A nanobody against a hydrophobic sheet with a basic rim

How can a binder cover a hydrophobic patch while satisfying the charges and backbone groups around it? That was the problem posed by UPF0250 protein DD827_04520 from Gammaproteobacteria, whose site combined nonpolar side chains on beta strands with a neighbouring loop rich in serine and basic residues.

Target sequence: MTEETENCEEDTLFEFPCEFPIKVMGADQEKLSEVLREALQQHSPECVDREFTLRPSSKGRFVGITVTITATSKPQLDAIYQALSDSKEVLVAL

Starting nanobody: QVQLVESGGGLVQAGGTLKLSCAASGSLSVFVEMAWYRQAPGKQRELVASIDGLGVIRYADSVKGRFTISKDNAENTLYLRMNSLKPEDTAVYYCKAEVFEFDEFYDYWGQGTQVTVSS

Co-folded model of the target and the binder:
């Protein structure tokens, strides 16, 4: 039986493991990055060194950060998003 | 994507009051900033007032003390209350929104509403 890693960006079904893009937005780039790294360290440590893609808002007062992880279960993703939701530095987590 | 629909423009005497509305519709979008711009004939479009996602408000010097921007987050509606209107306020008023969606920041514009202030 062959297992394939599916792209979690699809809106229909999740099969784990899959590549999942975590997208956050906040006003303080350094603090936002720290919160995201800590969440990965705690809940997806094999992905803690993954590259962040940063996008500034037009006036530079906000930043979006994307990191793609290899998600291994829904409880893992739920734990990551809970950690992000608990931080006031994360204004949006998608 | 986001759609912006302005309303509330019209003809008013100098010294009068108007309230503009901008109804924002769309899917799961997070508004980073919303603003009113205006463009008079033969002039460049200029910022009138803005409010960002942290609640920071800015006004053009020409409208400070006369105009008030506000946002109803439950209705996703941006307002501009314009008091003590002057003929030089005559312009098409545009609603602008900067949103965060699809891990990018996007700008959306309404089609505008005409404000005409007669002397």
């Amino acid at each position: 039986m062959t297992e394939e890693t599916e792209n979690c960006e699809e809106d229909t079904l999740f099969e784990f493991p899959c590549e999942f893009p975590i997208k956050v937005m906040g006003a303080d780039q350094e603090k936002l990055s720290e919160v995201l790294r800590e969440a990965l360290q705690q809940h997806s440590p094999e992905c803690v060194d993954r590259e962040f893609t940063l996008r500034p808002s037009s006036k530079g007062r906000f930043v979006g950060i994307t990191v793609t992880i290899t998600a291994t279960s829904k409880p893992q993703l739920d734990a990551i998003y809970q950690a992000l939701s608990d931080s006031k530095e994360v204004l949006v987590a998608l | 994507q986001v759609q912006l629909v302005e309303s509330g423009g019209g003809l008013v005497q100098a010294g009068g009051t108007l309230k503009l509305s901008c109804a924002a519709s769309g899917s799961l979008s997070v508004f980073v900033e919303m603003a009113w711009y205006r463009q008079a004939p033969g002039k460049q479009r200029e910022l009138v007032a803005s409010i960002d996602g942290l609640g920071v408000i800015r006004y053009a010097d020409s409208v400070k003390g006369r105009f008030t921007i506000s946002k109803d987050n439950a209705e996703n509606t941006l307002y501009l209350r314009m008091n003590s209107l002057k003929p030089e306020d005559t312009a098409v008023y545009y609603c602008k929104a900067e949103v965060f969606e699809f891990d990018e920041f996007y700008d959306y514009w309404g089609q505008g509403t005409q404000v005409t202030v007669s002397s």

Every structure and outcome here was computed, and nothing was measured. Residues are numbered sequentially along each chain, without an antibody scheme.

At the start, the binder's CDR3 laid F100 and F105 against the target's strands, while V32 in CDR1 and D52 and L54 in CDR2 gathered around target F62. Each mutant was compared with the parent, meaning the best design up to that point. All mutations were in the binder.

The first mutant was R58->F + E104->D. Binder R58 had sat near the like charge of target R61, and E104 had formed a salt bridge with target R55. The pair ranked better and became the parent. F58 made no lasting contact, while D104 rested on R55 without the salt bridge, and binder D103 lost its hydrogen bond to target T66. Relief of charge repulsion was a plausible cause, although neither mutation was tested alone.

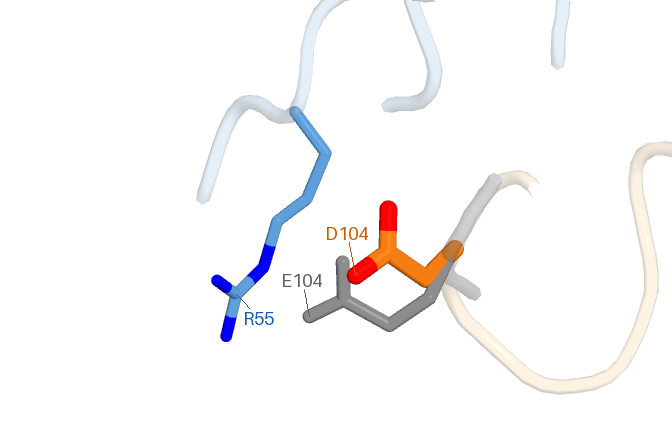
E104->D beside target R55, with the old side chain gray, the new one orange and the target blue, as in all close-ups. Dashes in these pictures mark polar contacts in a single prediction; the discussion ignores those that don't recur across predictions.

In E33->D + L54->N, the glutamate had paired with target K59 and the leucine had leaned on target F62. This mutant was predicted to diminish binding. Both contacts survived, and binder V32 even gained one with target M25, so the contacts did not explain the decline.

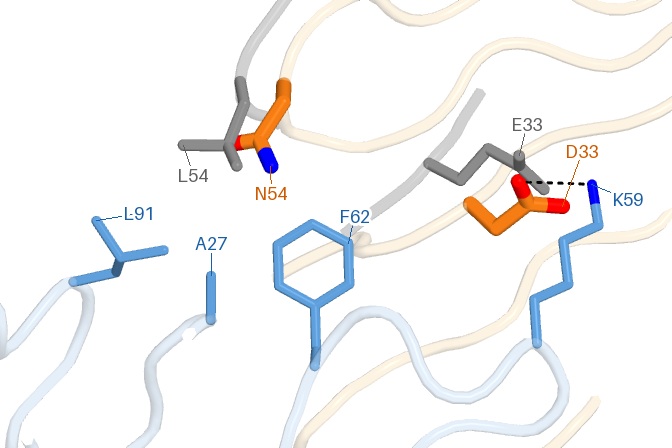
L54->N and E33->D with target A27, K59, F62 and L91.

E98->T changed a CDR3 glutamate that hydrogen-bonded to both the backbone and the side chain of target S58. It ranked far worse. The binder could no longer be placed with confidence, which suggested that threonine was too short to replace the carboxylate's hold on the loop.

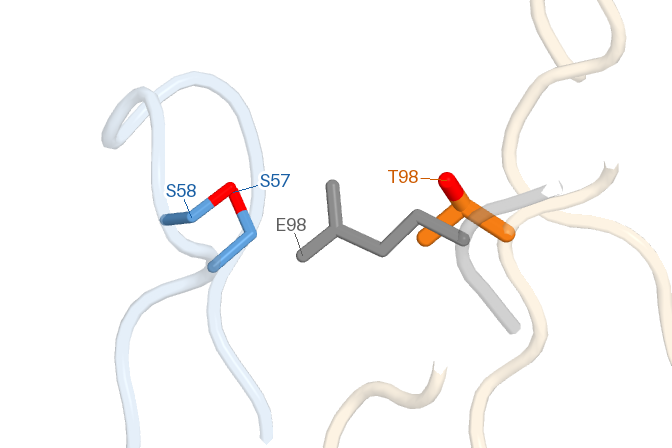
E98->T next to target S57 and S58.

Next came V32->M + F102->Y. V32 had nestled against target F62, whereas F102 only grazed target K23 and L94. By the model, this mutant was far less likely to bind. No reliable complex emerged, so there were no new contacts to inspect, and either mutation could have been responsible.

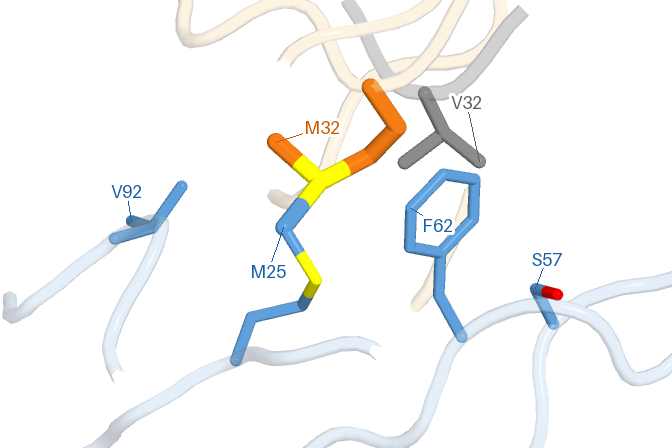
V32->M among target M25, S57, F62 and V92.

F105->Y added a hydroxyl to a ring enclosed by target M25, R55, P56, S57, F62, V63 and G64. It was predicted to be highly damaging. The tyrosine hydrogen-bonded to the backbone of R55 and G64 but left M25, F62 and V63, and binder F100 and D104 also lost packing. Satisfying the hydroxyl apparently pulled the ring out of its seat, a reminder that new hydrogen bonds can cost more than they return.

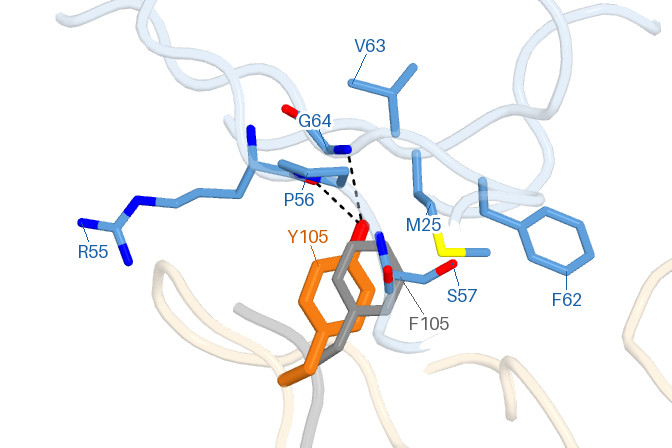
F105->Y within target M25, R55, P56, S57, F62, V63 and G64.

F102->G + D107->N altered two CDR3 residues, the first brushing target K23 and L94, the second without a steady partner. The combination was predicted to boost binding and was carried forward. G102 kept the faint contacts and N107 just reached target S58, while binder E33 gained a salt bridge with target R61 and binder E98 settled against target S57. Glycine's flexibility or the removal of a charge may have helped CDR3 fit.

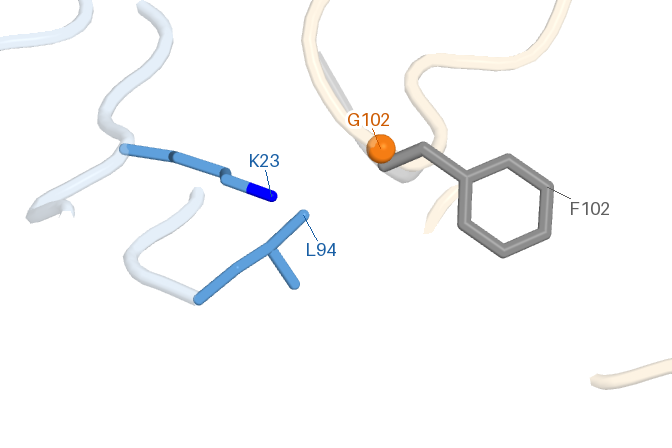
F102->G near target K23 and L94.

F100->Y put a hydroxyl on the ring lying across target V24, M25, G64, V92 and L94. The mutant ranked better and became the parent. Y100 kept all that packing and added a hydrogen bond to the V24 backbone, probably because the ring already lay within reach of it. Elsewhere, binder G102 and N107 gained hydrogen bonds to target T66 and S58, respectively, and binder V32 met target M25.

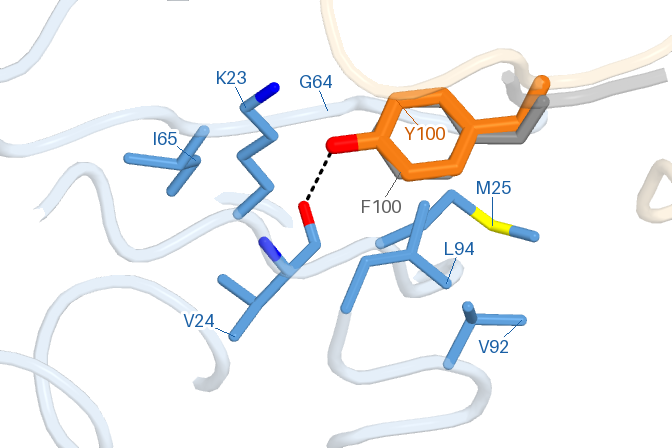
F100->Y against target K23, V24, M25, G64, I65, V92 and L94.

Y100->L + N107->H replaced the residues hydrogen-bonded to target V24 and S58. Predicted binding diminished sharply. L100 touched only target M25 and L94, H107 scarcely reached S58, and the bond from binder G102 to target T66 vanished. Leucine likely covered too little of the sheet, though the histidine may have contributed.

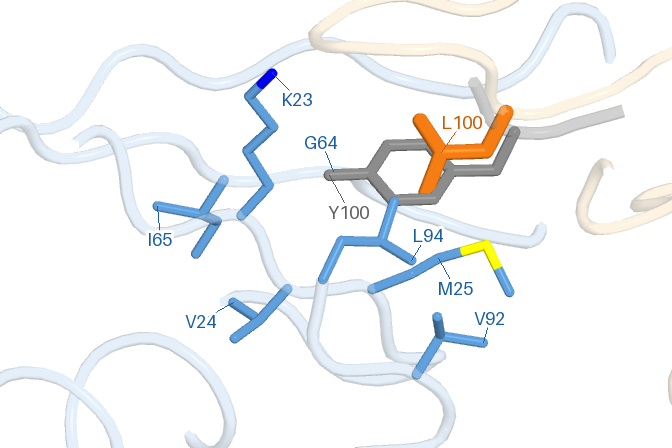
Y100->L facing the target surface around V24, M25, V92 and L94.

In E101->V + F105->W, the glutamate had merely skimmed target L94, while the phenylalanine filled the pocket between target M25, R55 and F62. The result ranked far worse. V101 had no steady partner, and W105 kept the pocket contacts and added a hydrogen bond to the R55 backbone. However, binder E98 lost packing on the target loop, and binder Y100 gained neighbours but lost its bond to target V24. The larger ring may have displaced these other anchors.

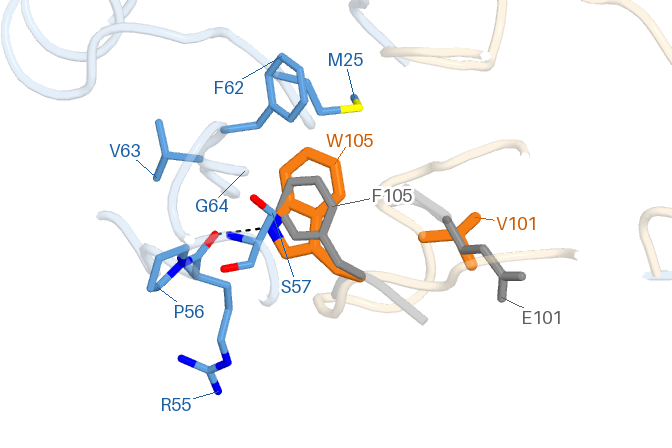
F105->W and E101->V with the target pocket around M25, R55 and F62.

Y100->H + F105->Y changed both the ring bonded to target V24 and the ring seated beside target F62. The model made this mutant much less likely to bind. It yielded no trustworthy arrangement of the two proteins. Since F105->Y had fared badly alone, little could be concluded about histidine at position 100.

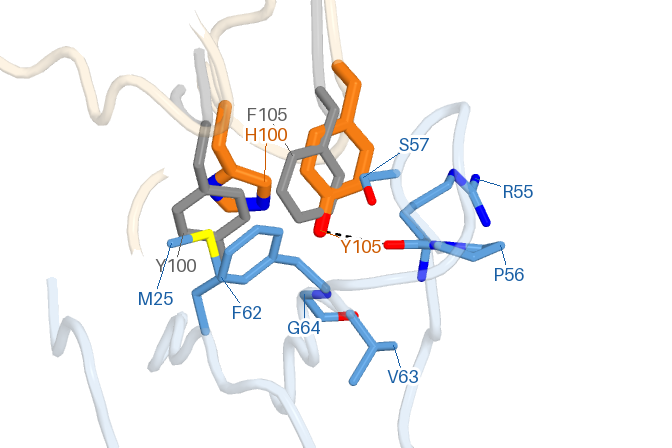
F105->Y and Y100->H, with target residues including M25, R55, F62 and G64.

V56->G removed a CDR2 side chain that had no persistent contact with the target. It was predicted to be tolerated, ranking about level, and the parent was retained. Glycine found no partner either, as suited a position outside the interface.

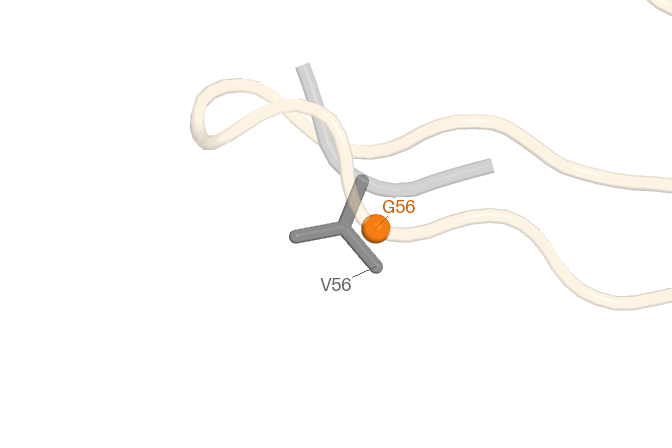
V56->G, with no target residue near enough to draw.

L54->V + N107->S shortened a leucine touching target F62 and L91 and an asparagine bonded to target S58. The ranking hardly moved, so the parent stayed. V54 held on to L91 alone, and S107 lost the hydrogen bond. Neither lost contact seemed essential.

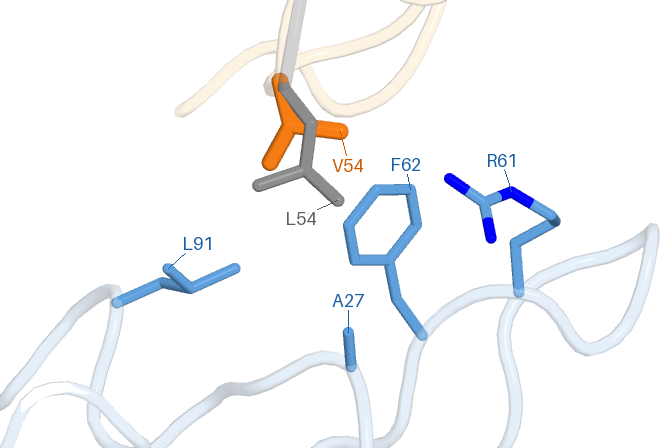
L54->V beside target A27, R61, F62 and L91.

G53->M placed a side chain where a CDR2 glycine had only just reached target F62. It was predicted to be advantageous and joined the parent. M53 lay against target M25, F62 and L91. Its flexible, nonpolar chain probably filled vacant space and buried more of the hydrophobic patch.

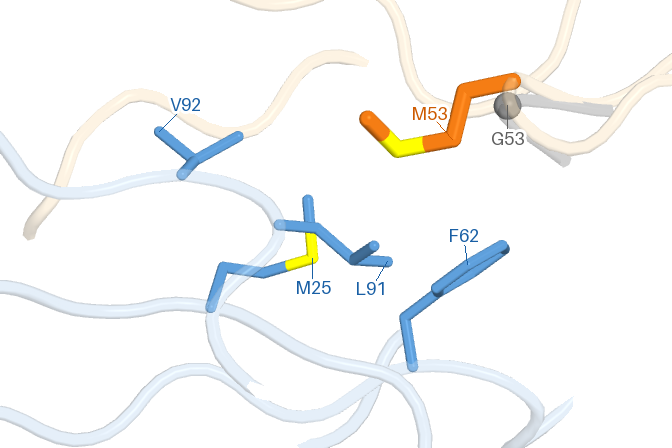
G53->M among target M25, F62, L91 and V92.

S50->Q lengthened a residue in glancing contact with target K59. Predicted binding was essentially unchanged, and the mutation was not kept. Q50 did hydrogen-bond to K59, but such a bond may gain little when it merely replaces one to water.

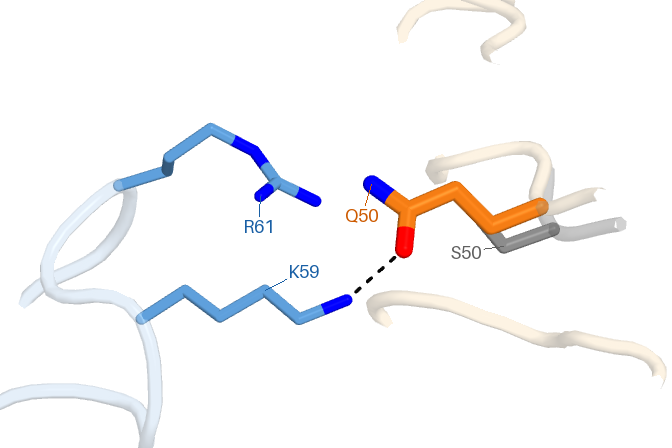
S50->Q near target K59 and R61.

In L54->K + G102->R, the leucine had rested on target F62 and L91, and the glycine's backbone had bonded to target T66. This mutant ranked worse. K54 retained only F62, R102 lost the backbone bond and brushed target K23, and binder V32 parted from target M25. Added positive charge may have suited this basic site poorly, but its effect could not be separated from the lost contacts.

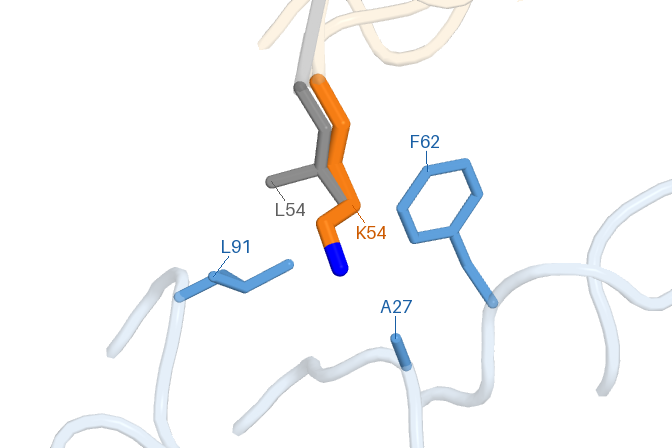
L54->K with target A27, F62 and L91.

F105->Y was then made in the parent carrying Y100 and M53, where F105 still occupied its pocket between target M25, R55 and F62. It was predicted to diminish binding greatly. Y105 again bonded to the backbone of target R55 and G64 while leaving F62 and V63, and binder Y100 lost its hold on target V24. The hydroxyl thus appeared to disturb both aromatic anchors in either background.

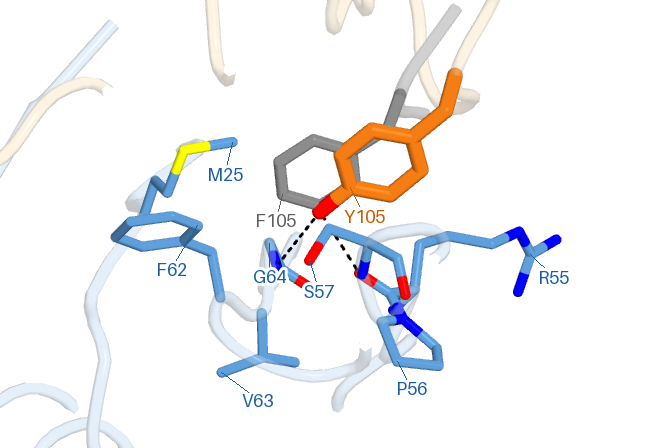
F105->Y surrounded by target M25, R55, P56, S57, F62, V63 and G64.

Y100->F + D103->N removed the hydroxyl bonded to target V24 and neutralised an aspartate at the fringe of target R55. By the model, the mutant was less likely to bind. F100 kept the packing without the hydrogen bond, N103 made only faint contacts, and binder G102 lost its bond to target T66. This agreed with the earlier gain from F100->Y alone, although D103->N may have shared the blame.

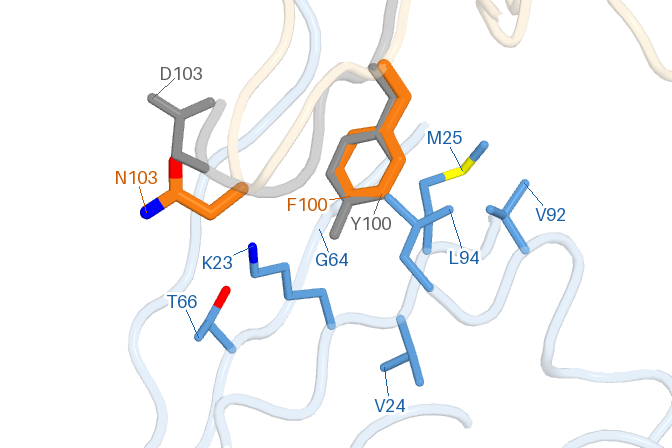
Y100->F and D103->N with target residues including K23, V24, M25 and T66.

The best design overall was therefore the parent carrying G53->M + R58->F + F100->Y + F102->G + E104->D + D107->N. It ranked far better than the start, and its interface was predicted with confidence.

Final nanobody: QVQLVESGGGLVQAGGTLKLSCAASGSLSVFVEMAWYRQAPGKQRELVASIDMLGVIFYADSVKGRFTISKDNAENTLYLRMNSLKPEDTAVYYCKAEVYEGDDFYNYWGQGTQVTVSS

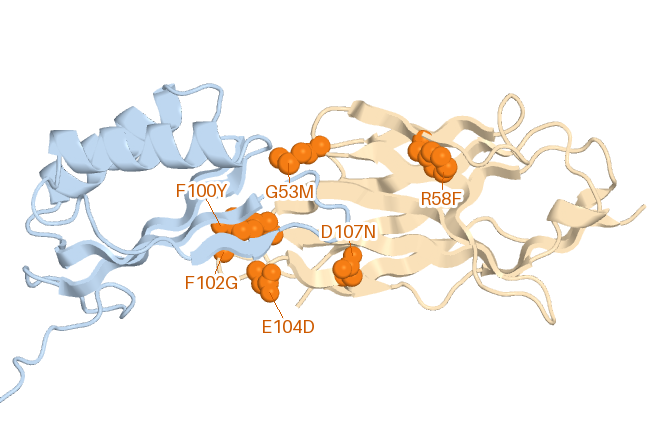
The final complex, with the target pale blue, the binder pale orange and side chains that differ from the start as orange spheres.

The predictions favored two distinct aromatic anchors in CDR3. Position 100 did best with tyrosine, which covered the sheet and bonded to the backbone of target V24. Position 105 did best with phenylalanine, and every mutant with tyrosine or tryptophan there ranked far worse despite any new hydrogen bonds. Methionine at binder position 53 extended the nonpolar cover over target M25, F62 and L91, flanked by binder V32 and a leucine or valine at 54.

Around that core, the favored design met the polar rim with acidic residues. Binder E98 gripped target S58, E33 and D52 paired with the loop bearing target K59 and R61, and D104 formed a salt bridge with target R55 in the final model. Glycine at 102 offered a backbone bond to target T66, while the changes tried at binder positions 50 and 56 mattered little. The predictions argued against shortening E98 to threonine and, less cleanly because the mutations came in pairs, against polar residues at 54, leucine at 100 and positive charge near the basic rim.